# Fitting a minibinder to a NIPSNAP domain-containing protein

The site on this NIPSNAP domain-containing protein poses a mixed chemical problem. Alanines and larger nonpolar residues lie among aspartate, glutamate and arginine side chains on a mostly helical surface. A binder must cover nonpolar area while compensating any charged groups it takes out of water.

Target sequence: MFYEIRTYRLKNGAIPAYLKVVEDEGIEIQKSHLGELVGYFFSEIGPINEIVHIWAFSSLDDRAERRARLMADPRWLSFLPKIRDLIEVAENKIMKPARFSPLM

Starting minibinder, 79 residues: MERELREAIRQLEAEGMDAAAEDILRQLAQAIEENSGDEDEIVPAVSRVLVANIPKAARDPQVARVFYRIADLLLPYNL

A model of the two together, with the target as the first chain:
Amino acid sequence: MFYEIRTYRLKNGAIPAYLKVVEDEGIEIQKSHLGELVGYFFSEIGPINEIVHIWAFSSLDDRAERRARLMADPRWLSFLPKIRDLIEVAENKIMKPARFSPLM
Amino acid sequence: MERELREAIRQLEAEGMDAAAEDILRQLAQAIEENSGDEDEIVPAVSRVLVANIPKAARDPQVARVFYRIADLLLPYNL
Repeated sequence: MFYEIRTYRLKNGAIPAYLKVVEDEGIEIQKSHLGELVGYFFSEIGPINEIVHIWAFSSLDDRAERRARLMADPRWLSFLPKIRDLIEVAENKIMKPARFSPLM
Repeated sequence: MERELREAIRQLEAEGMDAAAEDILRQLAQAIEENSGDEDEIVPAVSRVLVANIPKAARDPQVARVFYRIADLLLPYNL
């Protein structure tokens, strides 16, 4: 399994607006293409205004295919501007689980 | 983005691709040309070409190479 960890720094105070529009309009479209959502988090302590979400893929090929399908979906493309305006920095990492990880 | 996509296609064509990889490159070039000047339409058009060619990418390393190079250029839209 490969895990993609996406980290967004939002504009100051934007977490409530971001989470609402994602819940209402984005997350079901995203899940329908990307498959397994591992977790979706927002900052409590530390760097404030931060979102982290994690997706599981069976392979890097699986990830590439699923993300291509998402980017071809007109509903997703209509949604994206609503979160893009709230995000200042977006980063991603592709990681493999260690043998002792509860996620494999 | 349109310029980077056209440049990537030219570079891939120069590598000496098999018939299947040349076919996906033609499909990509057509998608870009049909939507030239409209980046909001180029991204989904290119993405549909990628989706249509997933089975070929799974069995042909040159098609896969085209697929991943083009998919990488779409990363700014990939949230």

All structures and binding effects here come from calculation rather than experiment. The starting binder meets the target through helix 3, helix 4 and its C-terminal loop. Each design makes one substitution in the binder and is compared with the running best, which is initially the starting sequence.

## 1. Y68→F

Y68→F, in helix 4, is predicted to be neutral. Tyrosine rests against target D61 and A64 and hydrogen-bonds to D61. Phenylalanine keeps the packing but lacks the hydroxyl, which suggests that this hydrogen bond adds little here. The starting design remains the running best.

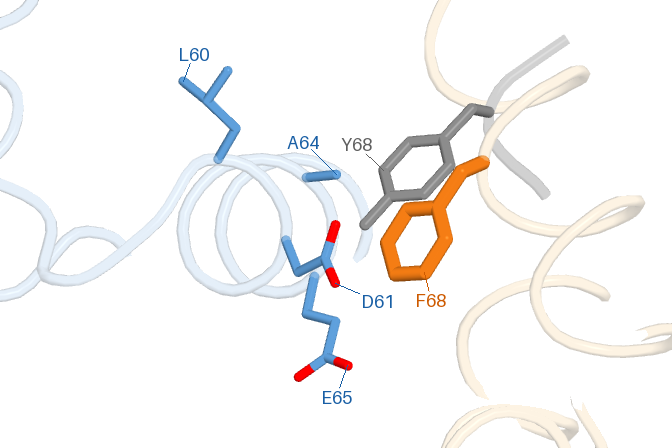
Y68→F near target L60, D61, A64 and E65, with the old side chain gray, the new one orange and target residues blue. Here and below, any dashes link polar atoms that lie close in one sampled model; the text follows the consensus of the predictions, so the two can differ.

## 2. S47→G

The design carrying S47→G comes out behind in the prediction. This helix 3 serine lies against target M71 and A72, and with glycine the binder cannot be placed reliably. Glycine removes the side chain and tends to loosen helices, and either effect could contribute.

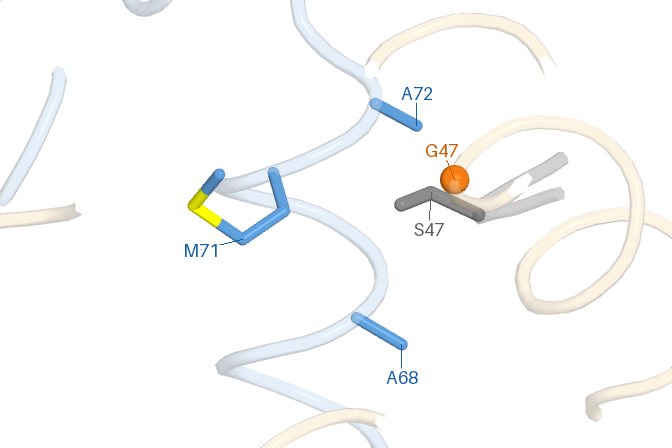
S47→G beside target A68, M71 and A72.

## 3. L50→F

L50→F, also in helix 3, is disfavored by the calculation. Leucine only grazes target A68, and the variant has no dependable binding geometry. An aromatic ring may be hard to accommodate, though so marginal a contact does not establish the cause.

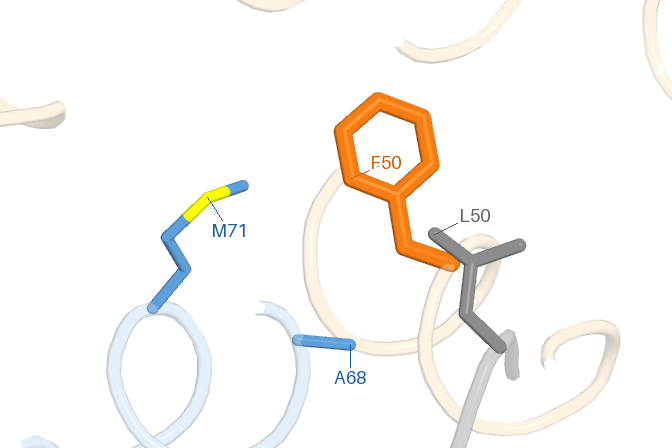
L50→F with target A68 and M71.

## 4. L73→V

In helix 4, L73→V is predicted to be deleterious. The leucine has no persistent contact with the target, yet the variant's placement becomes uncertain. The contacts do not explain this, although valine's weaker helix preference could affect the binder's own fold.

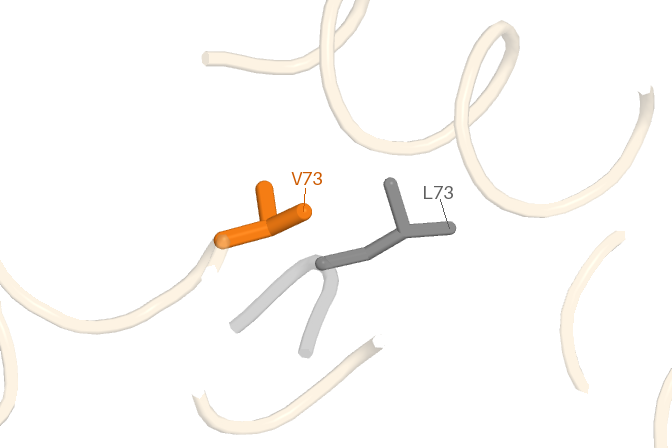
L73→V, with no target residue near enough to draw.

## 5. I54→T

I54→T is predicted to destabilize the complex. From helix 3, isoleucine leans on target E65, whose side chain has a hydrocarbon stem as well as a charged tip. Threonine is smaller and more polar, and its bound arrangement is unresolved, suggesting that nonpolar packing matters here.

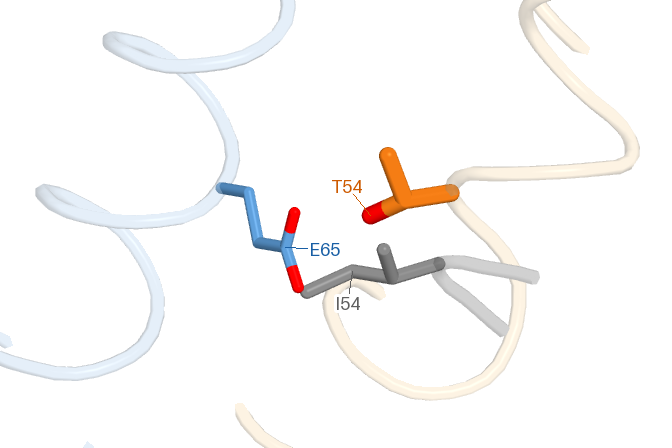
I54→T next to target E65.

## 6. V51→L

With V51→L, the design falls behind in the prediction. The helix 3 valine nestles against target A68 and R69, whereas leucine yields no trustworthy placement. Both are hydrophobic, so the likely difficulty is leucine's length or shape. The running best is still the start.

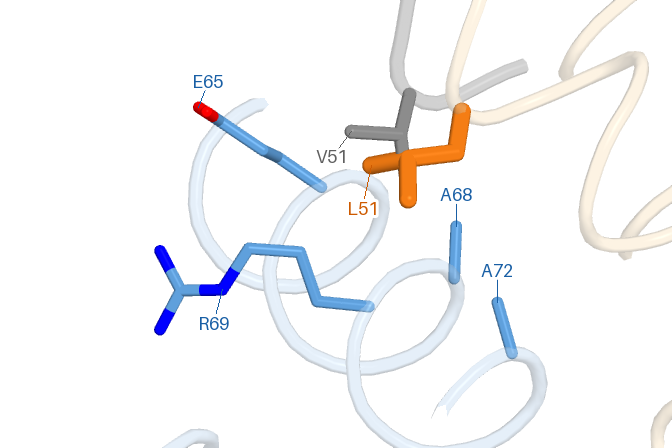
V51→L among target E65, A68, R69 and A72.

## 7. P44→F

P44→F, in helix 3, comes out ahead in the prediction. Proline contacts only target L77, while phenylalanine also reaches A72 and P74. The broad ring plausibly buries more of this nonpolar patch, and the gain comes despite binder Y68 losing its hydrogen bond to target D61. F44 is carried forward in the new running best.

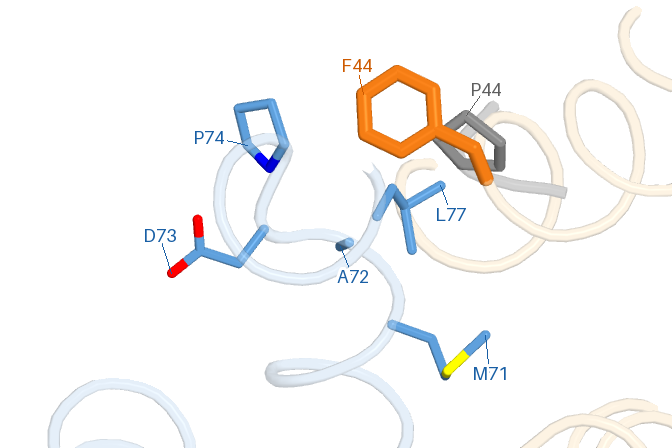
P44→F with target M71, A72, D73, P74 and L77.

## 8. I54→Q

The calculation strongly disfavors I54→Q. Isoleucine's packing against target E65 gives way to a complex with no well-defined arrangement. Glutamine suits helices, so the result points, as threonine did, toward a need for compact nonpolar bulk. I54 stays.

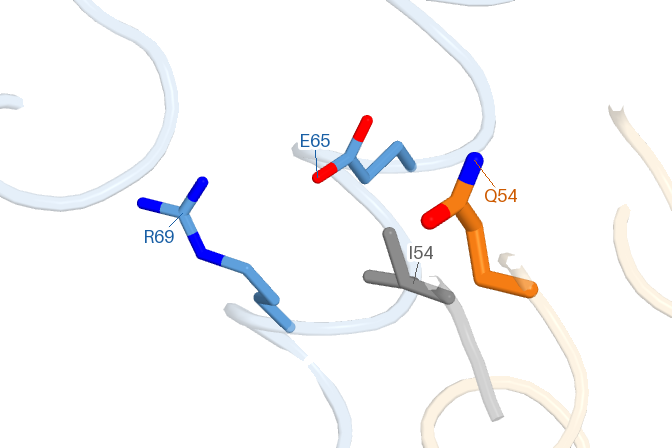
I54→Q near target E65 and R69.

## 9. F44→A

F44→A is predicted to be deleterious. Where the ring covers target A72, P74 and L77, alanine merely brushes M71, A72 and L77. Binder Y68 regains its hydrogen bond to target D61 without making up the difference. The benefit of F44 therefore seems to involve the ring itself, beyond any effect of removing proline, and F44 is kept.

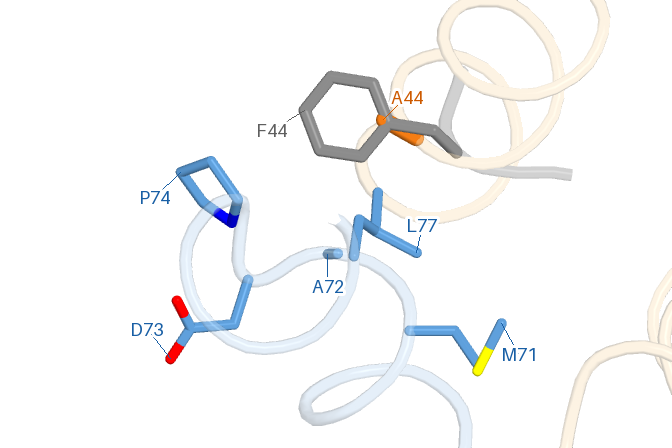
F44→A beside target M71, A72, P74 and L77.

## 10. L79→S

At the binder's C terminus, L79→S is predicted to destabilize the complex greatly. Leucine sits among target Y8, L80, I83 and I87, with a backbone hydrogen bond to target Q30. The serine variant cannot be positioned with confidence, probably because a small polar group leaves this hydrophobic pocket unfilled.

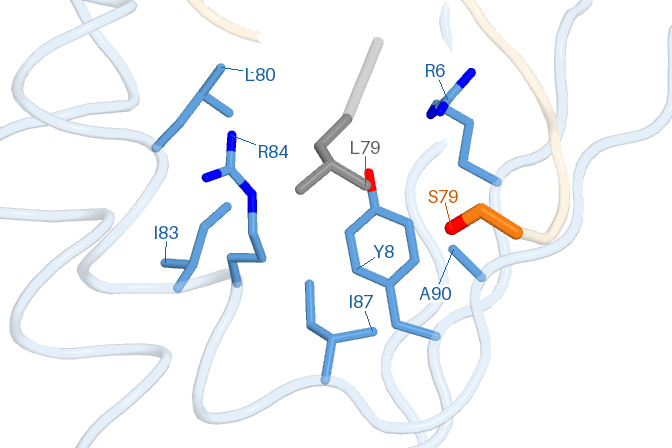
L79→S laid onto the earlier design's pose, with target residues including Y8, L80, I83 and I87.

## 11. A64→K

A64→K, in the binder's helix 4, is predicted to be beneficial. Alanine makes no lasting target contact, but lysine forms a salt bridge with target D61, the likely source of the gain. Nearby and distant contacts shift too: binder Y68 hydrogen-bonds to D61 again, binder L79 gains a backbone hydrogen bond to target Y8, and binder F67 leaves target E65. K64 joins F44 in the running best.

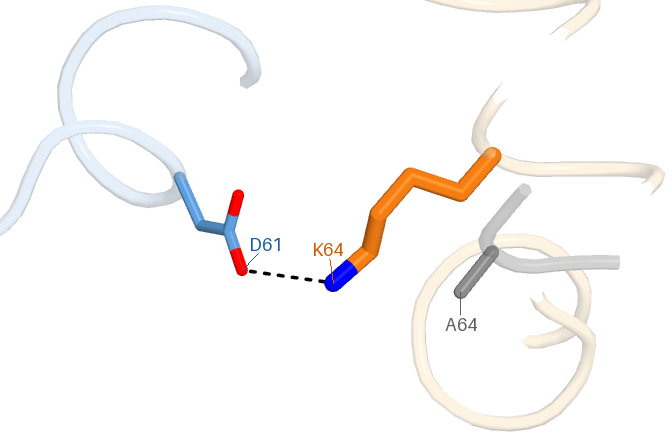
Binder A64→K with target D61.

## 12. S47→L

S47→L comes out far behind in the prediction. Serine fits against target M71 and A72, while leucine leaves the binding mode undetermined. Taken with glycine, this suggests a narrow gap that benefits from a small side chain but has no room for a large one.

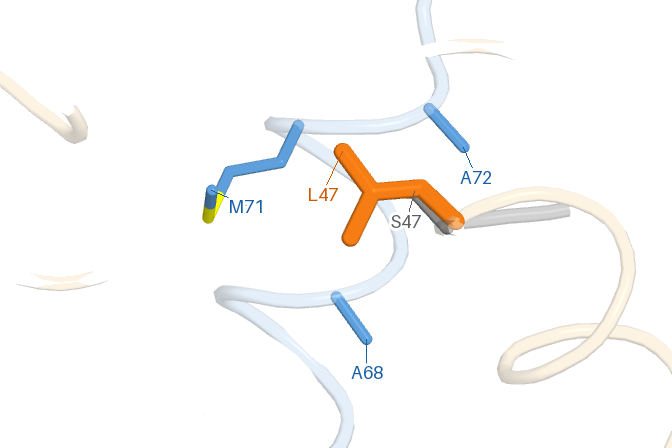
S47→L near target A68, M71 and A72.

## 13. I54→Y

I54→Y is predicted to be strongly deleterious. In the running best, isoleucine contacts target E65 and R69. Tyrosine keeps E65 and hydrogen-bonds to the backbone of target D61, but loses R69. As with threonine and glutamine, a polar group appears to be a poor exchange for isoleucine's fit.

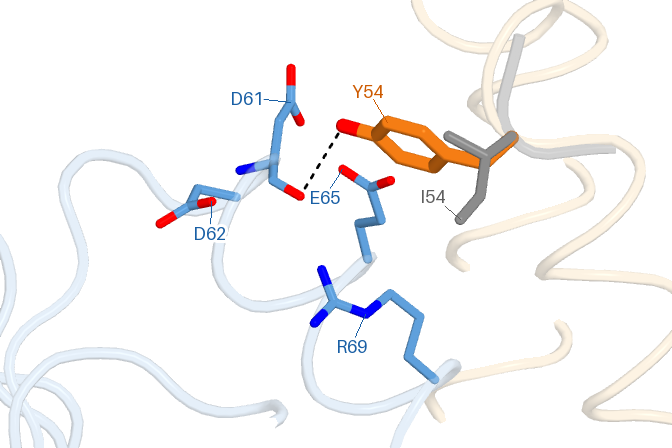
I54→Y with target D61, D62, E65 and R69.

## 14. V51→Y

V51→Y is heavily disfavored by the calculation. Tyrosine retains valine's contacts with target A68 and R69 and adds A72, while binder F67 gains target A68. However, binder S47 loses target A72, and binder Y77 loses target M71. Together with the leucine result, this suggests that extra bulk at position 51 disturbs the surrounding fit.

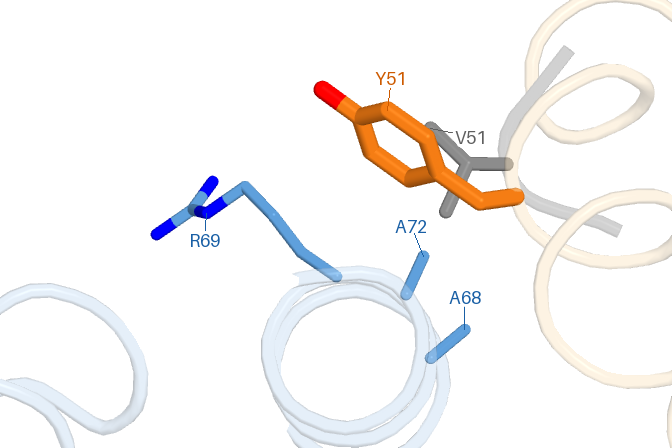
V51→Y beside target A68, R69 and A72.

## 15. A58→R

In helix 3, A58→R is predicted to stabilize the complex. Alanine has no regular partner on the target, whereas arginine reaches target E65 to form a salt bridge. It also approaches the positively charged target R69, but the attraction apparently outweighs that repulsion. The running best now carries F44, R58 and K64.

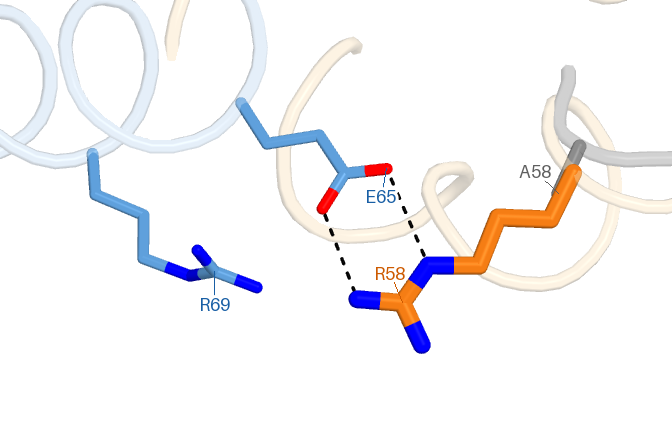
A58→R with target E65 and R69.

## 16. R58→N

The R58→N design lands far behind in the prediction. Asparagine still hydrogen-bonds to target E65, but the salt bridge is gone, and removing the like charge near target R69 does not compensate. Arginine's advantage over both alanine and asparagine probably lies in its charge and reach. R58 is retained.

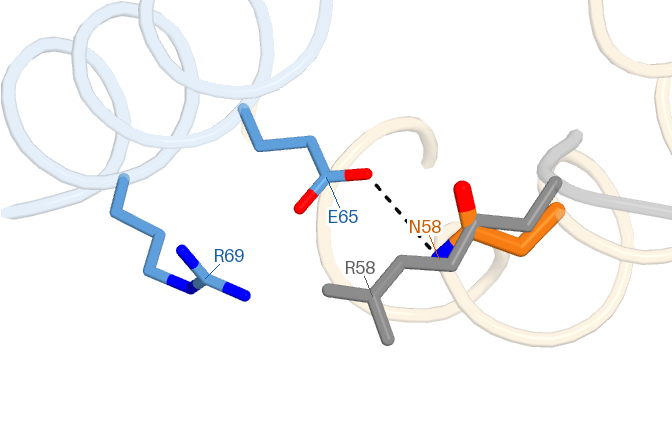
R58→N near target E65 and R69.

## 17. F67→I

F67→I, in helix 4, is predicted to destabilize the complex severely. The ring lies over target A64, while isoleucine holds no consistent target contact. Binder Y68 also loses a hydrogen bond to the backbone of target L60. Phenylalanine may both cover the small alanine and help position its own neighbor.

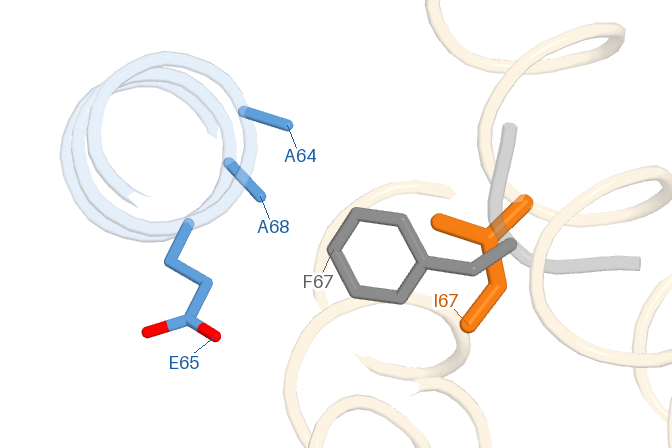
F67→I with target A64, E65 and A68.

## 18. L75→E

The calculation favors L75→E, in helix 4. Leucine does not steadily engage the target, but glutamate forms a salt bridge with target R63. This pairing seems to outweigh the loss of the hydrogen bond between binder N78 and target R67. E75 enters the running best.

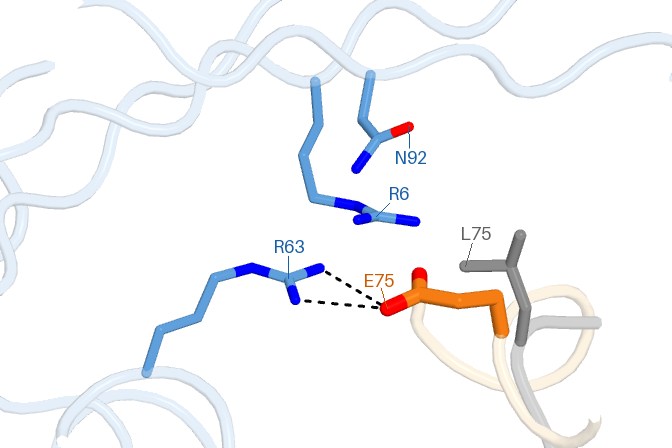
L75→E beside target R6, R63 and N92.

## 19. L79→M

L79→M comes out about level in the prediction. Methionine keeps the packing with target L80 and I83 and the backbone hydrogen bond to Q30, loses the packing with Y8 and I87, and adds a backbone hydrogen bond to target R67. Binder Y68 also gains packing against target D61. Unlike serine, a hydrophobic residue of similar size seems adequate here. The running best keeps L79.

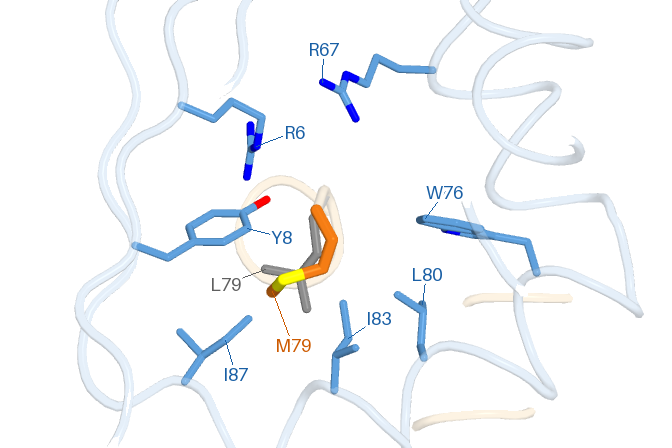
L79→M among target Y8, R67, L80, I83 and I87.

## The resulting binder

The best design overall is design 18, which combines P44→F, A58→R, A64→K and L75→E. It comes out far ahead of the start in the prediction, and its interface is modelled with confidence.

Final sequence: MERELREAIRQLEAEGMDAAAEDILRQLAQAIEENSGDEDEIVFAVSRVLVANIPKARRDPQVKRVFYRIADLLEPYNL

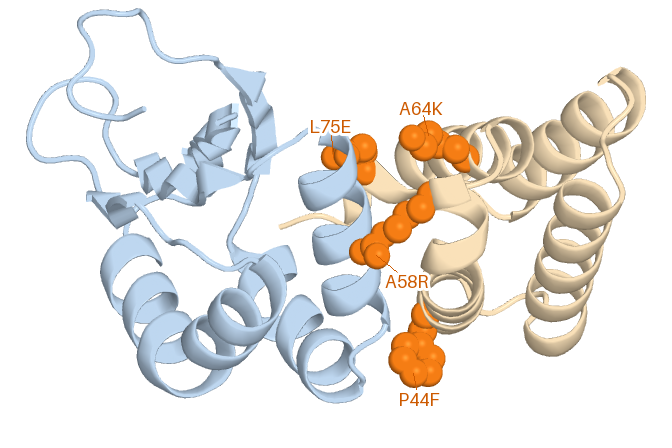
The final complex, with the target pale blue, the binder pale orange and side chains that differ from the start as orange spheres.

## What this target wants from a binder

The predictions favor a closely fitted, largely nonpolar center. On binder helix 3, that means an aromatic ring at position 44 over target A72, P74 and L77, a small serine at 47 against M71 and A72, valine at 51 against A68 and R69, and isoleucine at 54 against E65 and R69. They also favor phenylalanine at binder position 67 over target A64, and leucine or methionine at 79 beside target L80 and I83. At binder position 68, tyrosine and phenylalanine fare alike in the starting design.

Around this center, the predictions favor complementary charges at positions that otherwise make no steady contact: binder R58 with target E65, binder K64 with target D61, and binder E75 with target R63.

The calculations argue against glycine at binder position 47, added bulk at 47, 50 or 51, polar replacements at 54 or 79, and loss of the rings at 44 and 67 or the charge at 58. Even valine at 73, where leucine has no steady target contact, is disfavored. A new hydrogen bond or contact is not enough for a predicted gain when the side chain that brings it fits poorly.